Engineer: The target is excisionase from *Paraburkholderia saeva*, and its site poses an awkward chemical problem. Arginines sit close to acidic residues, with exposed tryptophans beside them, so a binder has to pair charges of both signs and still cover flat aromatic surface. The starting point is an antibody Fv.
Target sequence: MSLNFRPVVWVTVEKAAELTGRSMDSFNHLVRDGRLVEGKHWKWSPDNRRHINLEAYDEWVETSSSKGSTRGRRPSMSAPTANE
Starting binder sequence: VH: EVQLQESGPSLVKPSQTLSLTCSVTGDSITYNFWSWIRKFPGNKLEYMGYIHVSGGASYHPSLKSRISITRDTSKNQYYLQLNSVTTEDTATYYCASDGNPVWGAGTTVTVSS VL: DIVLTQSPATLSVTPGDSVSLSCRASQSIINNLHWYQQKSHESPRLLIKYISTLLSGIPSRFSGSGSGTDFTLSINSVETEDFGMYFCQQLSADTSTFGGGTKLEIK

Predicted structure:
Amino acid sequence: MSLNFRPVVWVTVEKAAELTGRSMDSFNHLVRDGRLVEGKHWKWSPDNRRHINLEAYDEWVETSSSKGSTRGRRPSMSAPTANE
Amino acid sequence: EVQLQESGPSLVKPSQTLSLTCSVTGDSITYNFWSWIRKFPGNKLEYMGYIHVSGGASYHPSLKSRISITRDTSKNQYYLQLNSVTTEDTATYYCASDGNPVWGAGTTVTVSS
Amino acid sequence: DIVLTQSPATLSVTPGDSVSLSCRASQSIINNLHWYQQKSHESPRLLIKYISTLLSGIPSRFSGSGSGTDFTLSINSVETEDFGMYFCQQLSADTSTFGGGTKLEIK
């Protein structure tokens, strides 16, 4: 039996964290750093909740470091923790 | 509509702790980052720090030794504490949300003996 | 820390003039540079986010441009309601910095 359902494109940051294993804080830090693009990777919903486009995020994960082919690339996921 | 309102003393003596409250209505503080910013006489703005979704905080390096930003999710409020104030801490203090920001009206705090 | 240097400190103009306000960063910025307006006795108001994206409700006479370390806020045909302070802001995961501001005043 084939299931008829619509793929979810935009999920809340909370659900994105659950599905990807990245914390909510980590997503929001990527946004503050300008690493994720508004309208493409994320947007505000009308009720003022940040949503992530999971497909765009997955594509972003596949990209190379912005510094080109240098050794010792930094992780693209680094973020400060709440308990510094 | 999201609204932010700062409250606290308007006068604090040197060496004391400045404590301010930001009361948030129209949204839950658990879904965003929330900041404290101050404006000095002479119109210079300083970003003091913010509280993360998880409840931890990040601070401006010049303030790390004496600042604390905390929250109470049951009251939908977050707080600024600034220890060991001097006259150089005289400023208008604002709370603000991240993203498409909403700012409080600001509260002026004078540090004077 | 990134230092943002705004120039000029004061810009005196007549309504109808077109102006450009400069913000220079001490380090290269990807896209997390924003512009605020603050009028007397008001809270700061975000005008432009991510260098060039105009917020909803902001008049189209405002625009932003730049890359790397050099950024510009432009106002085409200044109106009387535009006088006040303008600040650039860099916002990052660690913290945020503001420029020193440009005062736009009537000539």
């Amino acid at each position: 039996m084939s299931l008829n359902f619509r793929p979810v494109v935009w999920v809340t940051v909370e659900k994105a964290a659950e599905l990807t294993g990245r914390s909510m804080d980590s997503f929001n830090h990527l946004v503050r750093d300008g690493r994720l693009v508004e309208g493409k990777h994320w947007k505000w919903s009308p009720d003022n909740r940040r949503h992530i486009n999971l497909e765009a995020y997955d594509e972003w994960v596949e990209t190379s470091s912005s510094k080109g082919s240098t050794r010792g690339r930094r992780p693209s996921m680094s973020a400060p923790t709440a308990n510094e | 509509e999201v609204q932010l309102q700062e409250s606290g003393p308007s006068l604090v003596k040197p060496s004391q702790t400045l404590s301010l409250t930001c009361s948030v209505t129209g949204d839950s503080i658990t879904y965003n980052f929330w900041s404290w910013i101050r404006k000095f006489p002479g119109n210079k703005l300083e970003y003091m720090g913010y509280i993360h979704v998880s409840g931890g905080a990040s601070y401006h390096p010049s303030l790390k030794s004496r600042i604390s930003i905390t929250r109470d999710t049951s009251k939908n409020q977050y707080y600024l504490q600034l220890n060991s104030v001097t006259t150089e801490d005289t400023a208008t203090y604002y709370c603000a949300s991240d993203g498409n920001p909403v700012w409080g009206a600001g509260t002026t705090v004078t540090v004077s003996s | 820390d990134i230092v943002l240097t705004q120039s000029p400190a004061t810009l005196s103009v007549t309504p109808g003039d077109s102006v450009s306000l400069s913000c220079r960063a001490s380090q290269s910025i990807i896209n997390n540079l924003h512009w605020y307006q603050q009028k007397s006795h008001e809270s700061p108001r975000l005008l432009i986010k991510y260098i060039s994206t105009l917020l909803s409700g902001i008049p189209s006479r405002f625009s932003g441009s730049g890359s790397g370390t050099d950024f510009t806020l432009s106002i085409n045909s200044v109106e009387t309601e535009d006088f006040g302070m303008y600040f650039c802001q860099q916002l990052s995961a660690d913290t945020s910095t503001f420029g020193g501001g440009t005062k736009l005043e009537i000539k």

Analyst: Numbering runs sequentially along each chain. Everything said here about binding is a prediction read from modelled structures, not a measurement. In the starting model, target R32 is the hub, touched by both chains. The heavy chain also reaches D25, H29, N48 and R49, while the light chain covers G34, E38 and W42. Each trial is compared with the best design so far, the reference, which changes only when a variant is predicted to bind better.

Engineer: Trial 1 combines heavy S58I, in CDR-H2, with light L91T, in CDR-L3. Does the pair strengthen or weaken the predicted grip?

Analyst: It weakens it, by a large predicted margin. Heavy S58 has no steady target contact to lose, but light L91 packs against R32. The variant gives no trustworthy pose, so its new contacts are unknown. A likely factor is that threonine, smaller and more polar, covers R32 less well than leucine.

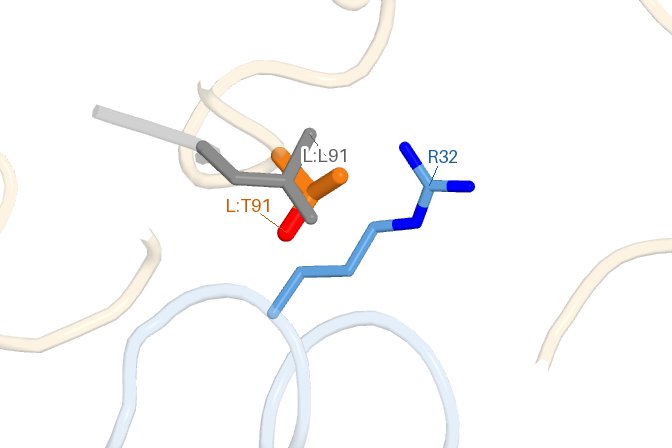
Close-up of light L91T, with the old side chain gray, the new one orange and target residue R32 blue. Throughout, dashed lines are the polar contacts of just the one model drawn; the discussion ignores those that don't recur across predictions.

Engineer: Trial 2 takes heavy G56P, in CDR-H2, and light N32Y, in CDR-L1. Gain, loss or neutral?

Analyst: A large predicted loss. Heavy G56 makes no steady contact. Light N32 uses its side chain to hydrogen-bond the backbone of R32, and it packs on D33. No reliable pose comes back for either replacement. Tyrosine is much bulkier than asparagine, so crowding at light 32 is a plausible inference.

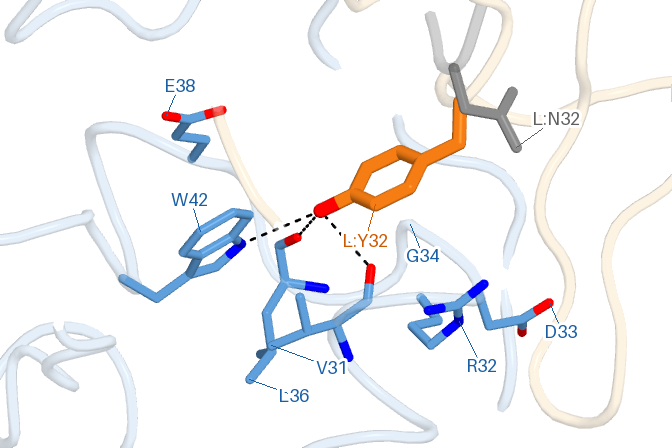
Close-up of light N32Y, shown with target residues including R32, D33 and G34.

Engineer: Trial 3 brings in two tyrosines, heavy S28Y in CDR-H1 and light N31Y in CDR-L1. How does it compare with the reference?

Analyst: It is predicted to bind worse than the reference. Heavy S28 only grazes R49, whereas light N31 packs on G34 and hydrogen-bonds its backbone. The model cannot place the variant with confidence, so the contacts don't say why it falls behind.

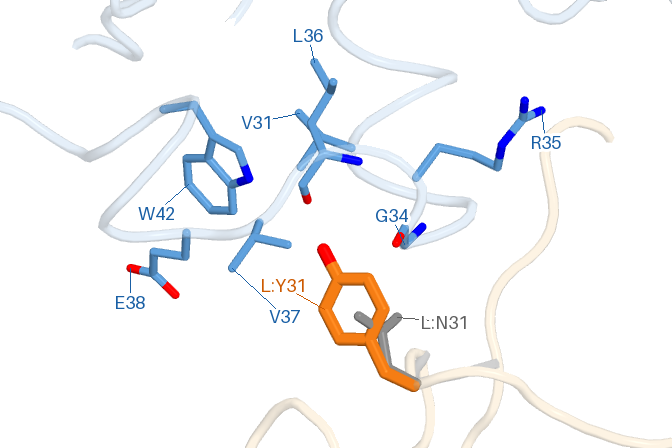
Close-up of light N31Y, the variant laid onto the earlier design's pose, with target residues including G34, V37 and E38.

Engineer: Trial 4 has heavy F33D, in CDR-H1, with heavy G99M, in CDR-H3. How would you characterise the outcome?

Analyst: Much improved predicted binding, so both mutations are kept and this becomes the reference. F33 packs on D25, N28, H29 and R32; D33 gives that up for a salt bridge with R32. G99 hardly meets W44, while M99 packs on V31, R32 and W42. Hydrogen bonds from heavy D27 to N48 and from heavy Y50 and H52 to H29 disappear. The new nonpolar cover from M99 probably helps, but the trial cannot divide the credit.

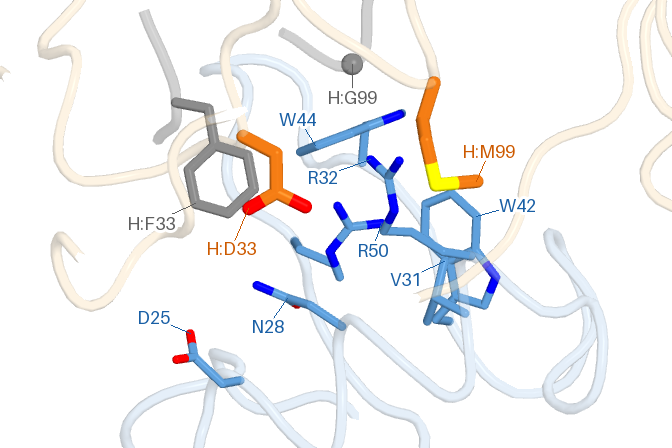
Close-up of heavy F33D and G99M, with target residues including D25, R32, W42 and W44.

Engineer: Trial 5 pairs heavy Y31P, in CDR-H1, with light L91I, in CDR-L3. Which direction does predicted binding move?

Analyst: Downward, and far. Y31 packs on R49; P31 loses that and only brushes M24 and N28. Light 91 has slight contact with R32 before and after. M99 also shifts from R32 and W42 towards W44 and N48. The plainest inference is the loss of an aromatic ring lying against a positively charged arginine.

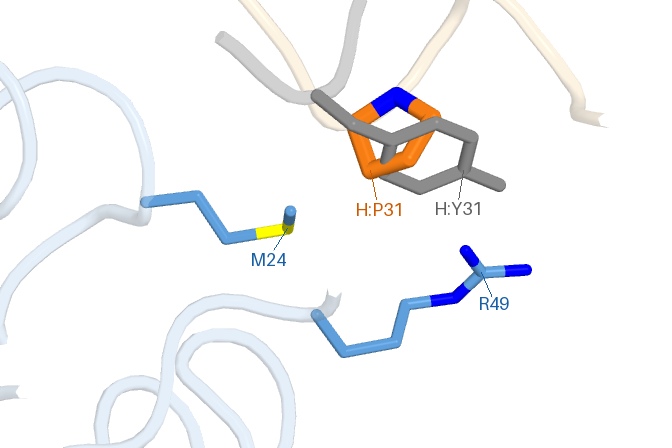
Close-up of heavy Y31P, with target residues M24 and R49.

Engineer: Trial 6 changes the light chain alone: N31R in CDR-L1 and S92T in CDR-L3. Stronger or weaker?

Analyst: Stronger, by prediction, and both mutations carry forward into a new reference. R31 keeps the side-chain hydrogen bond to the backbone of G34 and extends its packing to V37. T92 keeps the backbone hydrogen bond to R32 that S92 made. On the heavy chain, D33 loses its salt bridge with R32, so that bridge cannot be essential to the gain. Arginine's longer reach may explain part of it.

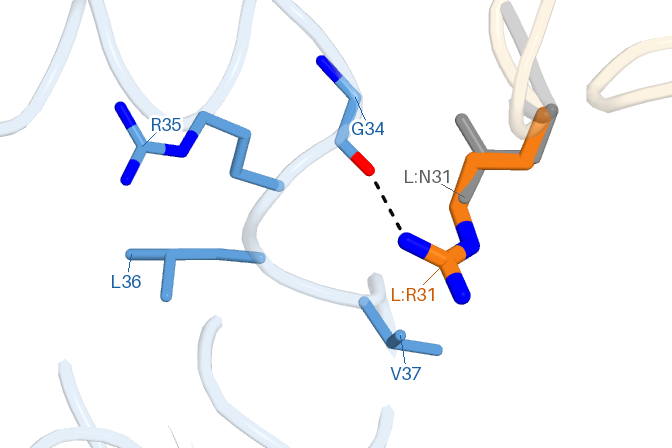
Close-up of light N31R, with target residues G34, R35, L36 and V37.

Engineer: Trial 7 has three mutations: heavy N32H in CDR-H1, heavy H52T in CDR-H2 and light K49R in the framework. What label does it get?

Analyst: Gain, as predicted, and all three enter the reference. N32 packs on W44; H32 does too, and adds packing on N48 and a side-chain hydrogen bond to its backbone. T52 keeps H52's packing on D25 and adds a hydrogen bond. R49 keeps the salt bridge K49 makes with E38 and also packs on it. Each site gains a contact, which may be why the set does well, but none can be credited alone.

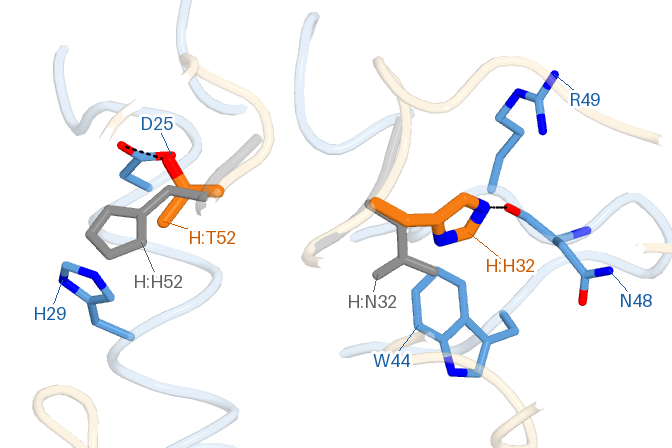
Close-up of heavy N32H and H52T, with target residues D25, H29, W44, N48 and R49.

Engineer: Trial 8 tests heavy H32F in CDR-H1, heavy Y50D in CDR-H2 and light T95E in CDR-L3. How does it sit against the reference?

Analyst: It is predicted to bind worse. F32 still packs on W44 and N48 but loses the hydrogen bond to N48. D50 replaces Y50's packing on R32 with a salt bridge. E95 touches nothing steadily, so T95's backbone hydrogen bond to R32 is gone. The pose shifts, and heavy Y47 and light N32 lose their hydrogen bonds at R32 as well. One new salt bridge probably doesn't repay those losses.

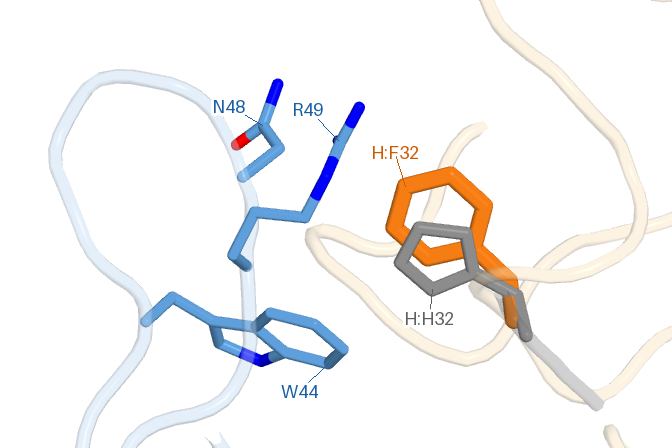
Close-up of heavy H32F, the old binder laid onto the new pose, with target residues W44, N48 and R49.

Engineer: Trial 9 returns to the same two loops with heavy Y50V and light T95M. What is the outcome?

Analyst: Impaired predicted binding. Y50 packs on R32, but V50 only skims it. M95 is equally slight there and loses T95's backbone hydrogen bond. Light N32 also lets go of the R32 backbone. Valine is small and has no ring, so weaker cover over R32 is a reasonable inference.

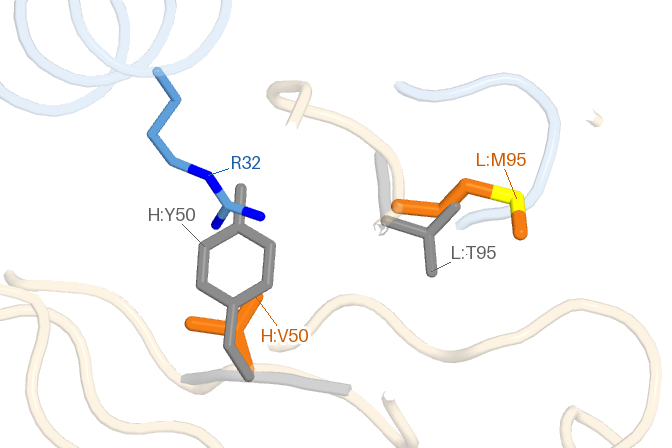
Close-up of heavy Y50V and light T95M, the old binder laid onto the new pose, with target residue R32.

Engineer: Trial 10 combines heavy D33F, in CDR-H1, with light R49K, in the framework. Which way does it go?

Analyst: Downward, by prediction. In the reference, D33 sits near D25, a like charge, so F33 looks attractive on paper: it packs on N28 and H29. K49 keeps the salt bridge with E38 but loses R49's packing. That lost packing may matter, since lysine lacks arginine's broad charged group. The heavy-chain contacts alone would not foretell a loss.

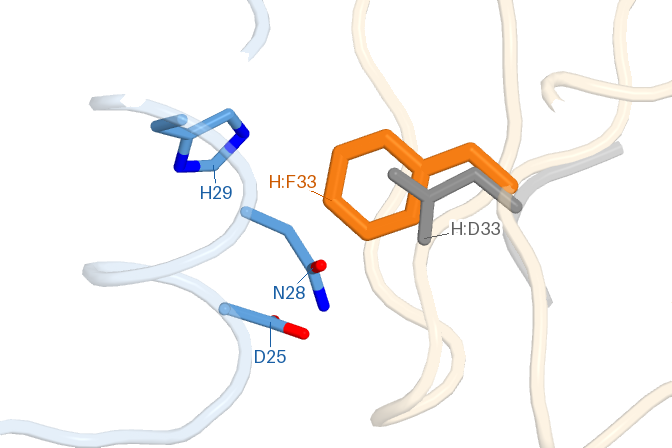
Close-up of heavy D33F, with target residues D25, N28 and H29.

Engineer: Trial 11 joins heavy Y31P in CDR-H1, heavy Y50N in CDR-H2 and light R31S in CDR-L1. Does the grip strengthen or weaken?

Analyst: It weakens, by prediction. P31 still packs on R49 here, but N50 scarcely meets R32. S31 keeps the hydrogen bond to G34's backbone while losing the packing on G34 and V37. Serine is probably too short to cover that loop as arginine does, though three mutations share the result.

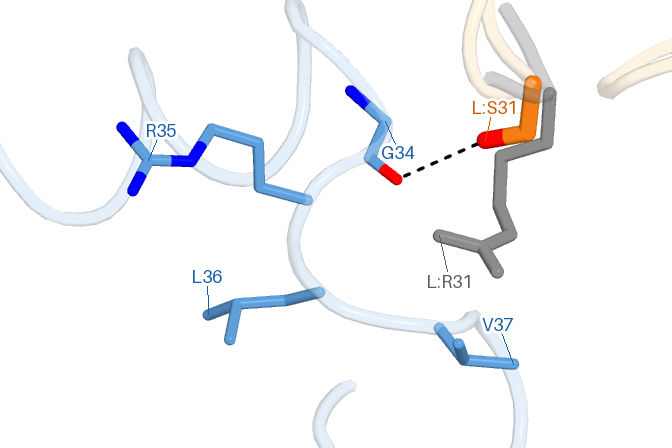
Close-up of light R31S, with target residues G34, R35, L36 and V37.

Engineer: Trial 12 changes two neighbours in CDR-H1, heavy H32N and heavy D33Y. Gain, loss or neutral?

Analyst: A large predicted loss. Y33 gathers contacts: packing on N28, H29 and R32, and hydrogen bonds to H29 and the backbone of D25. N32, however, barely reaches W44 and loses N48. Heavy D98 trades its salt bridge with R50 for one with R32. The lost histidine contacts may contribute, but they don't account for so large a drop.

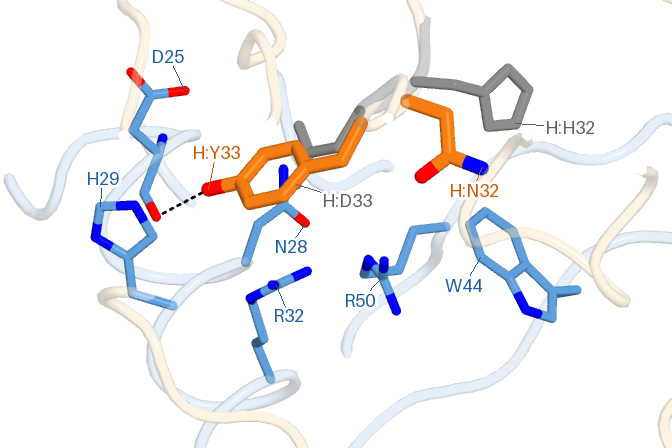
Close-up of heavy D33Y and H32N, the old binder laid onto the new pose, with target residues including D25, H29, R32 and W44.

Engineer: Trial 13 changes heavy S54I in CDR-H2, heavy D98T in CDR-H3 and light R49N in the framework. How does it compare?

Analyst: It is predicted to bind far worse than the reference. S54 hydrogen-bonds D25, D98 packs on W44 and bridges R50, and R49 packs on E38 and bridges it. The variant has no dependable pose. Threonine and asparagine are uncharged, so neither salt bridge can survive, which is a likely part of the damage.

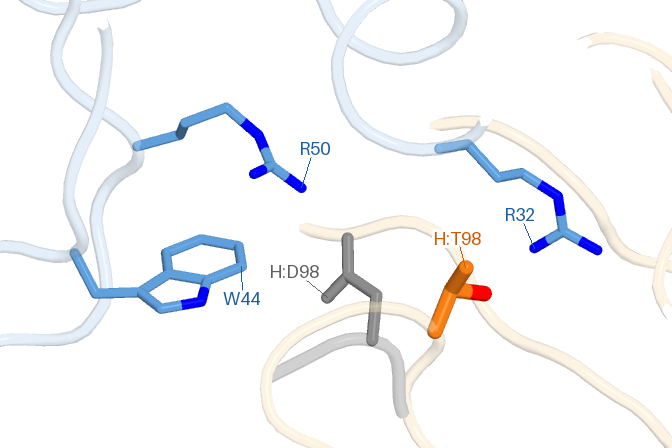
Close-up of heavy D98T, the variant laid onto the earlier design's pose, with target residues R32, W44 and R50.

Engineer: Trial 14 has heavy Y31Q in CDR-H1, light I30N in CDR-L1 and light T92H in CDR-L3. What happens?

Analyst: Binding is predicted to be impaired. Q31 keeps the packing on R49 and even adds a hydrogen bond. N30 loses I30's slight contacts with D33, G34 and R35, and H92 loses T92's backbone hydrogen bond to R32. Light R31, though unchanged, drops its contacts with G34 and V37. This weakened light-chain side probably outweighs the gain at R49.

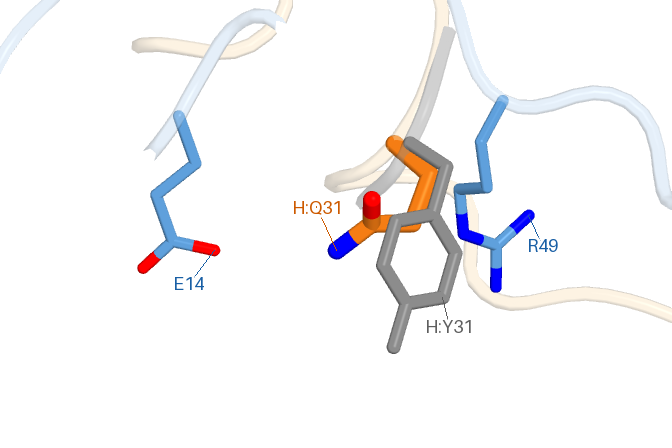
Close-up of heavy Y31Q, with target residues E14 and R49.

Engineer: Trial 15 stays within CDR-H2, with heavy Y50F and heavy S54P. Which direction?

Analyst: Sharply downward, by prediction. F50 still packs on R32, as Y50 does. P54 packs on D25 but loses S54's hydrogen bond to it, and the hydrogen bonds from heavy T52 to D25 and heavy Y47 to R32 go too. Proline's side chain has no polar group to offer an aspartate, a plausible reason for some of the loss.

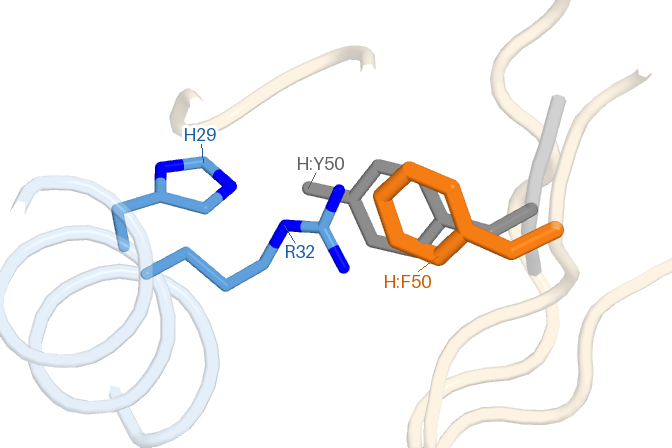
Close-up of heavy Y50F, with target residues H29 and R32.

Engineer: Trial 16 mixes heavy H32N in CDR-H1, heavy M99D in CDR-H3 and light A93S in CDR-L3. Stronger or weaker?

Analyst: Weaker, by prediction. N32 again barely touches W44. D99 still packs on W44 and gains a salt bridge with R50, but D98 gives up its own bridge there and turns to R32. S93 keeps A93's contacts and adds a hydrogen bond to D33. The new polar contacts seem not to make up for the lost histidine and methionine contacts at N48.

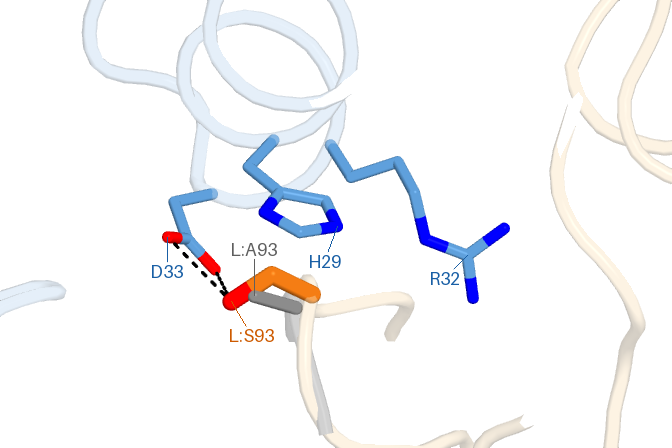
Close-up of light A93S, the old binder laid onto the new pose, with target residues H29, R32 and D33.

Engineer: Trial 17 puts in two large aromatics, heavy M99Y in CDR-H3 and light L91W in CDR-L3. What label?

Analyst: Loss, as predicted. Y99 still packs on W44 and N48, and W91 still packs on R32. Yet the pose shifts: heavy D33 regains a salt bridge with R32, while heavy Y47 and light N32 lose their hydrogen bonds there. The added bulk may force that shift.

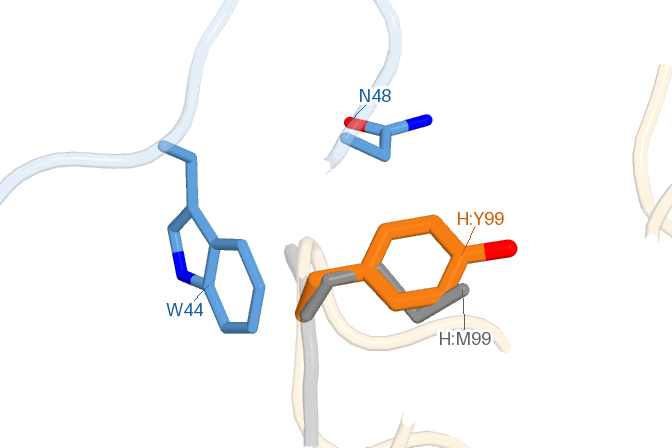
Close-up of heavy M99Y, the old binder laid onto the new pose, with target residues W44 and N48.

Engineer: Which design stands as the overall best?

Analyst: The one from trial 7, predicted to bind far better than the start. It carries heavy N32H, F33D, H52T and G99M, with light N31R, K49R and S92T.
Final binder sequence: VH: EVQLQESGPSLVKPSQTLSLTCSVTGDSITYHDWSWIRKFPGNKLEYMGYITVSGGASYHPSLKSRISITRDTSKNQYYLQLNSVTTEDTATYYCASDMNPVWGAGTTVTVSS VL: DIVLTQSPATLSVTPGDSVSLSCRASQSIIRNLHWYQQKSHESPRLLIRYISTLLSGIPSRFSGSGSGTDFTLSINSVETEDFGMYFCQQLTADTSTFGGGTKLEIK

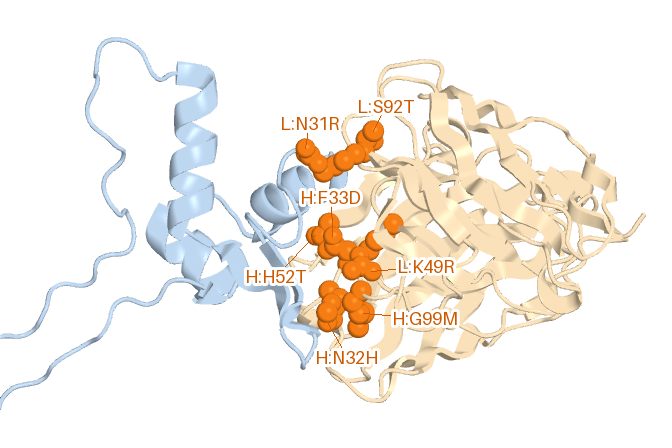
The whole final complex, target pale blue and binder pale orange, with the side chains that differ from the start as orange spheres.

Engineer: So what does this target want from a binder?

Analyst: The predictions favor a tight ring of contacts around R32. Heavy Y50 lies over it, and aspartate, valine, asparagine and phenylalanine all come out worse there, always alongside other mutations. Light L91 suits the same arginine better than threonine, isoleucine or tryptophan. Light T92 and T95 hold it through their backbones, and light N32 hydrogen-bonds its backbone.

Around that hub, heavy 31 favors tyrosine against R49, and heavy 32 favors histidine against W44 and N48. Heavy 99 favors methionine, a flexible nonpolar side chain, over aspartate or tyrosine. Near D25, small hydroxyl residues at heavy 52 and 54 fit the model; isoleucine and proline at 54 appear only in poor variants. Light 49 favors arginine against E38, and light 31 favors arginine along G34 and V37. Heavy D98 is worth keeping for R50.

Heavy D33 deserves caution. Aspartate is in every improved design, and phenylalanine and tyrosine both fare worse, yet it ends up near D25 with no attractive contact to explain that. What to avoid is trading this network for a single new salt bridge or hydrogen bond, or adding bulk that shifts the pose. Most mutations were tried in company, so these are leanings, not proofs.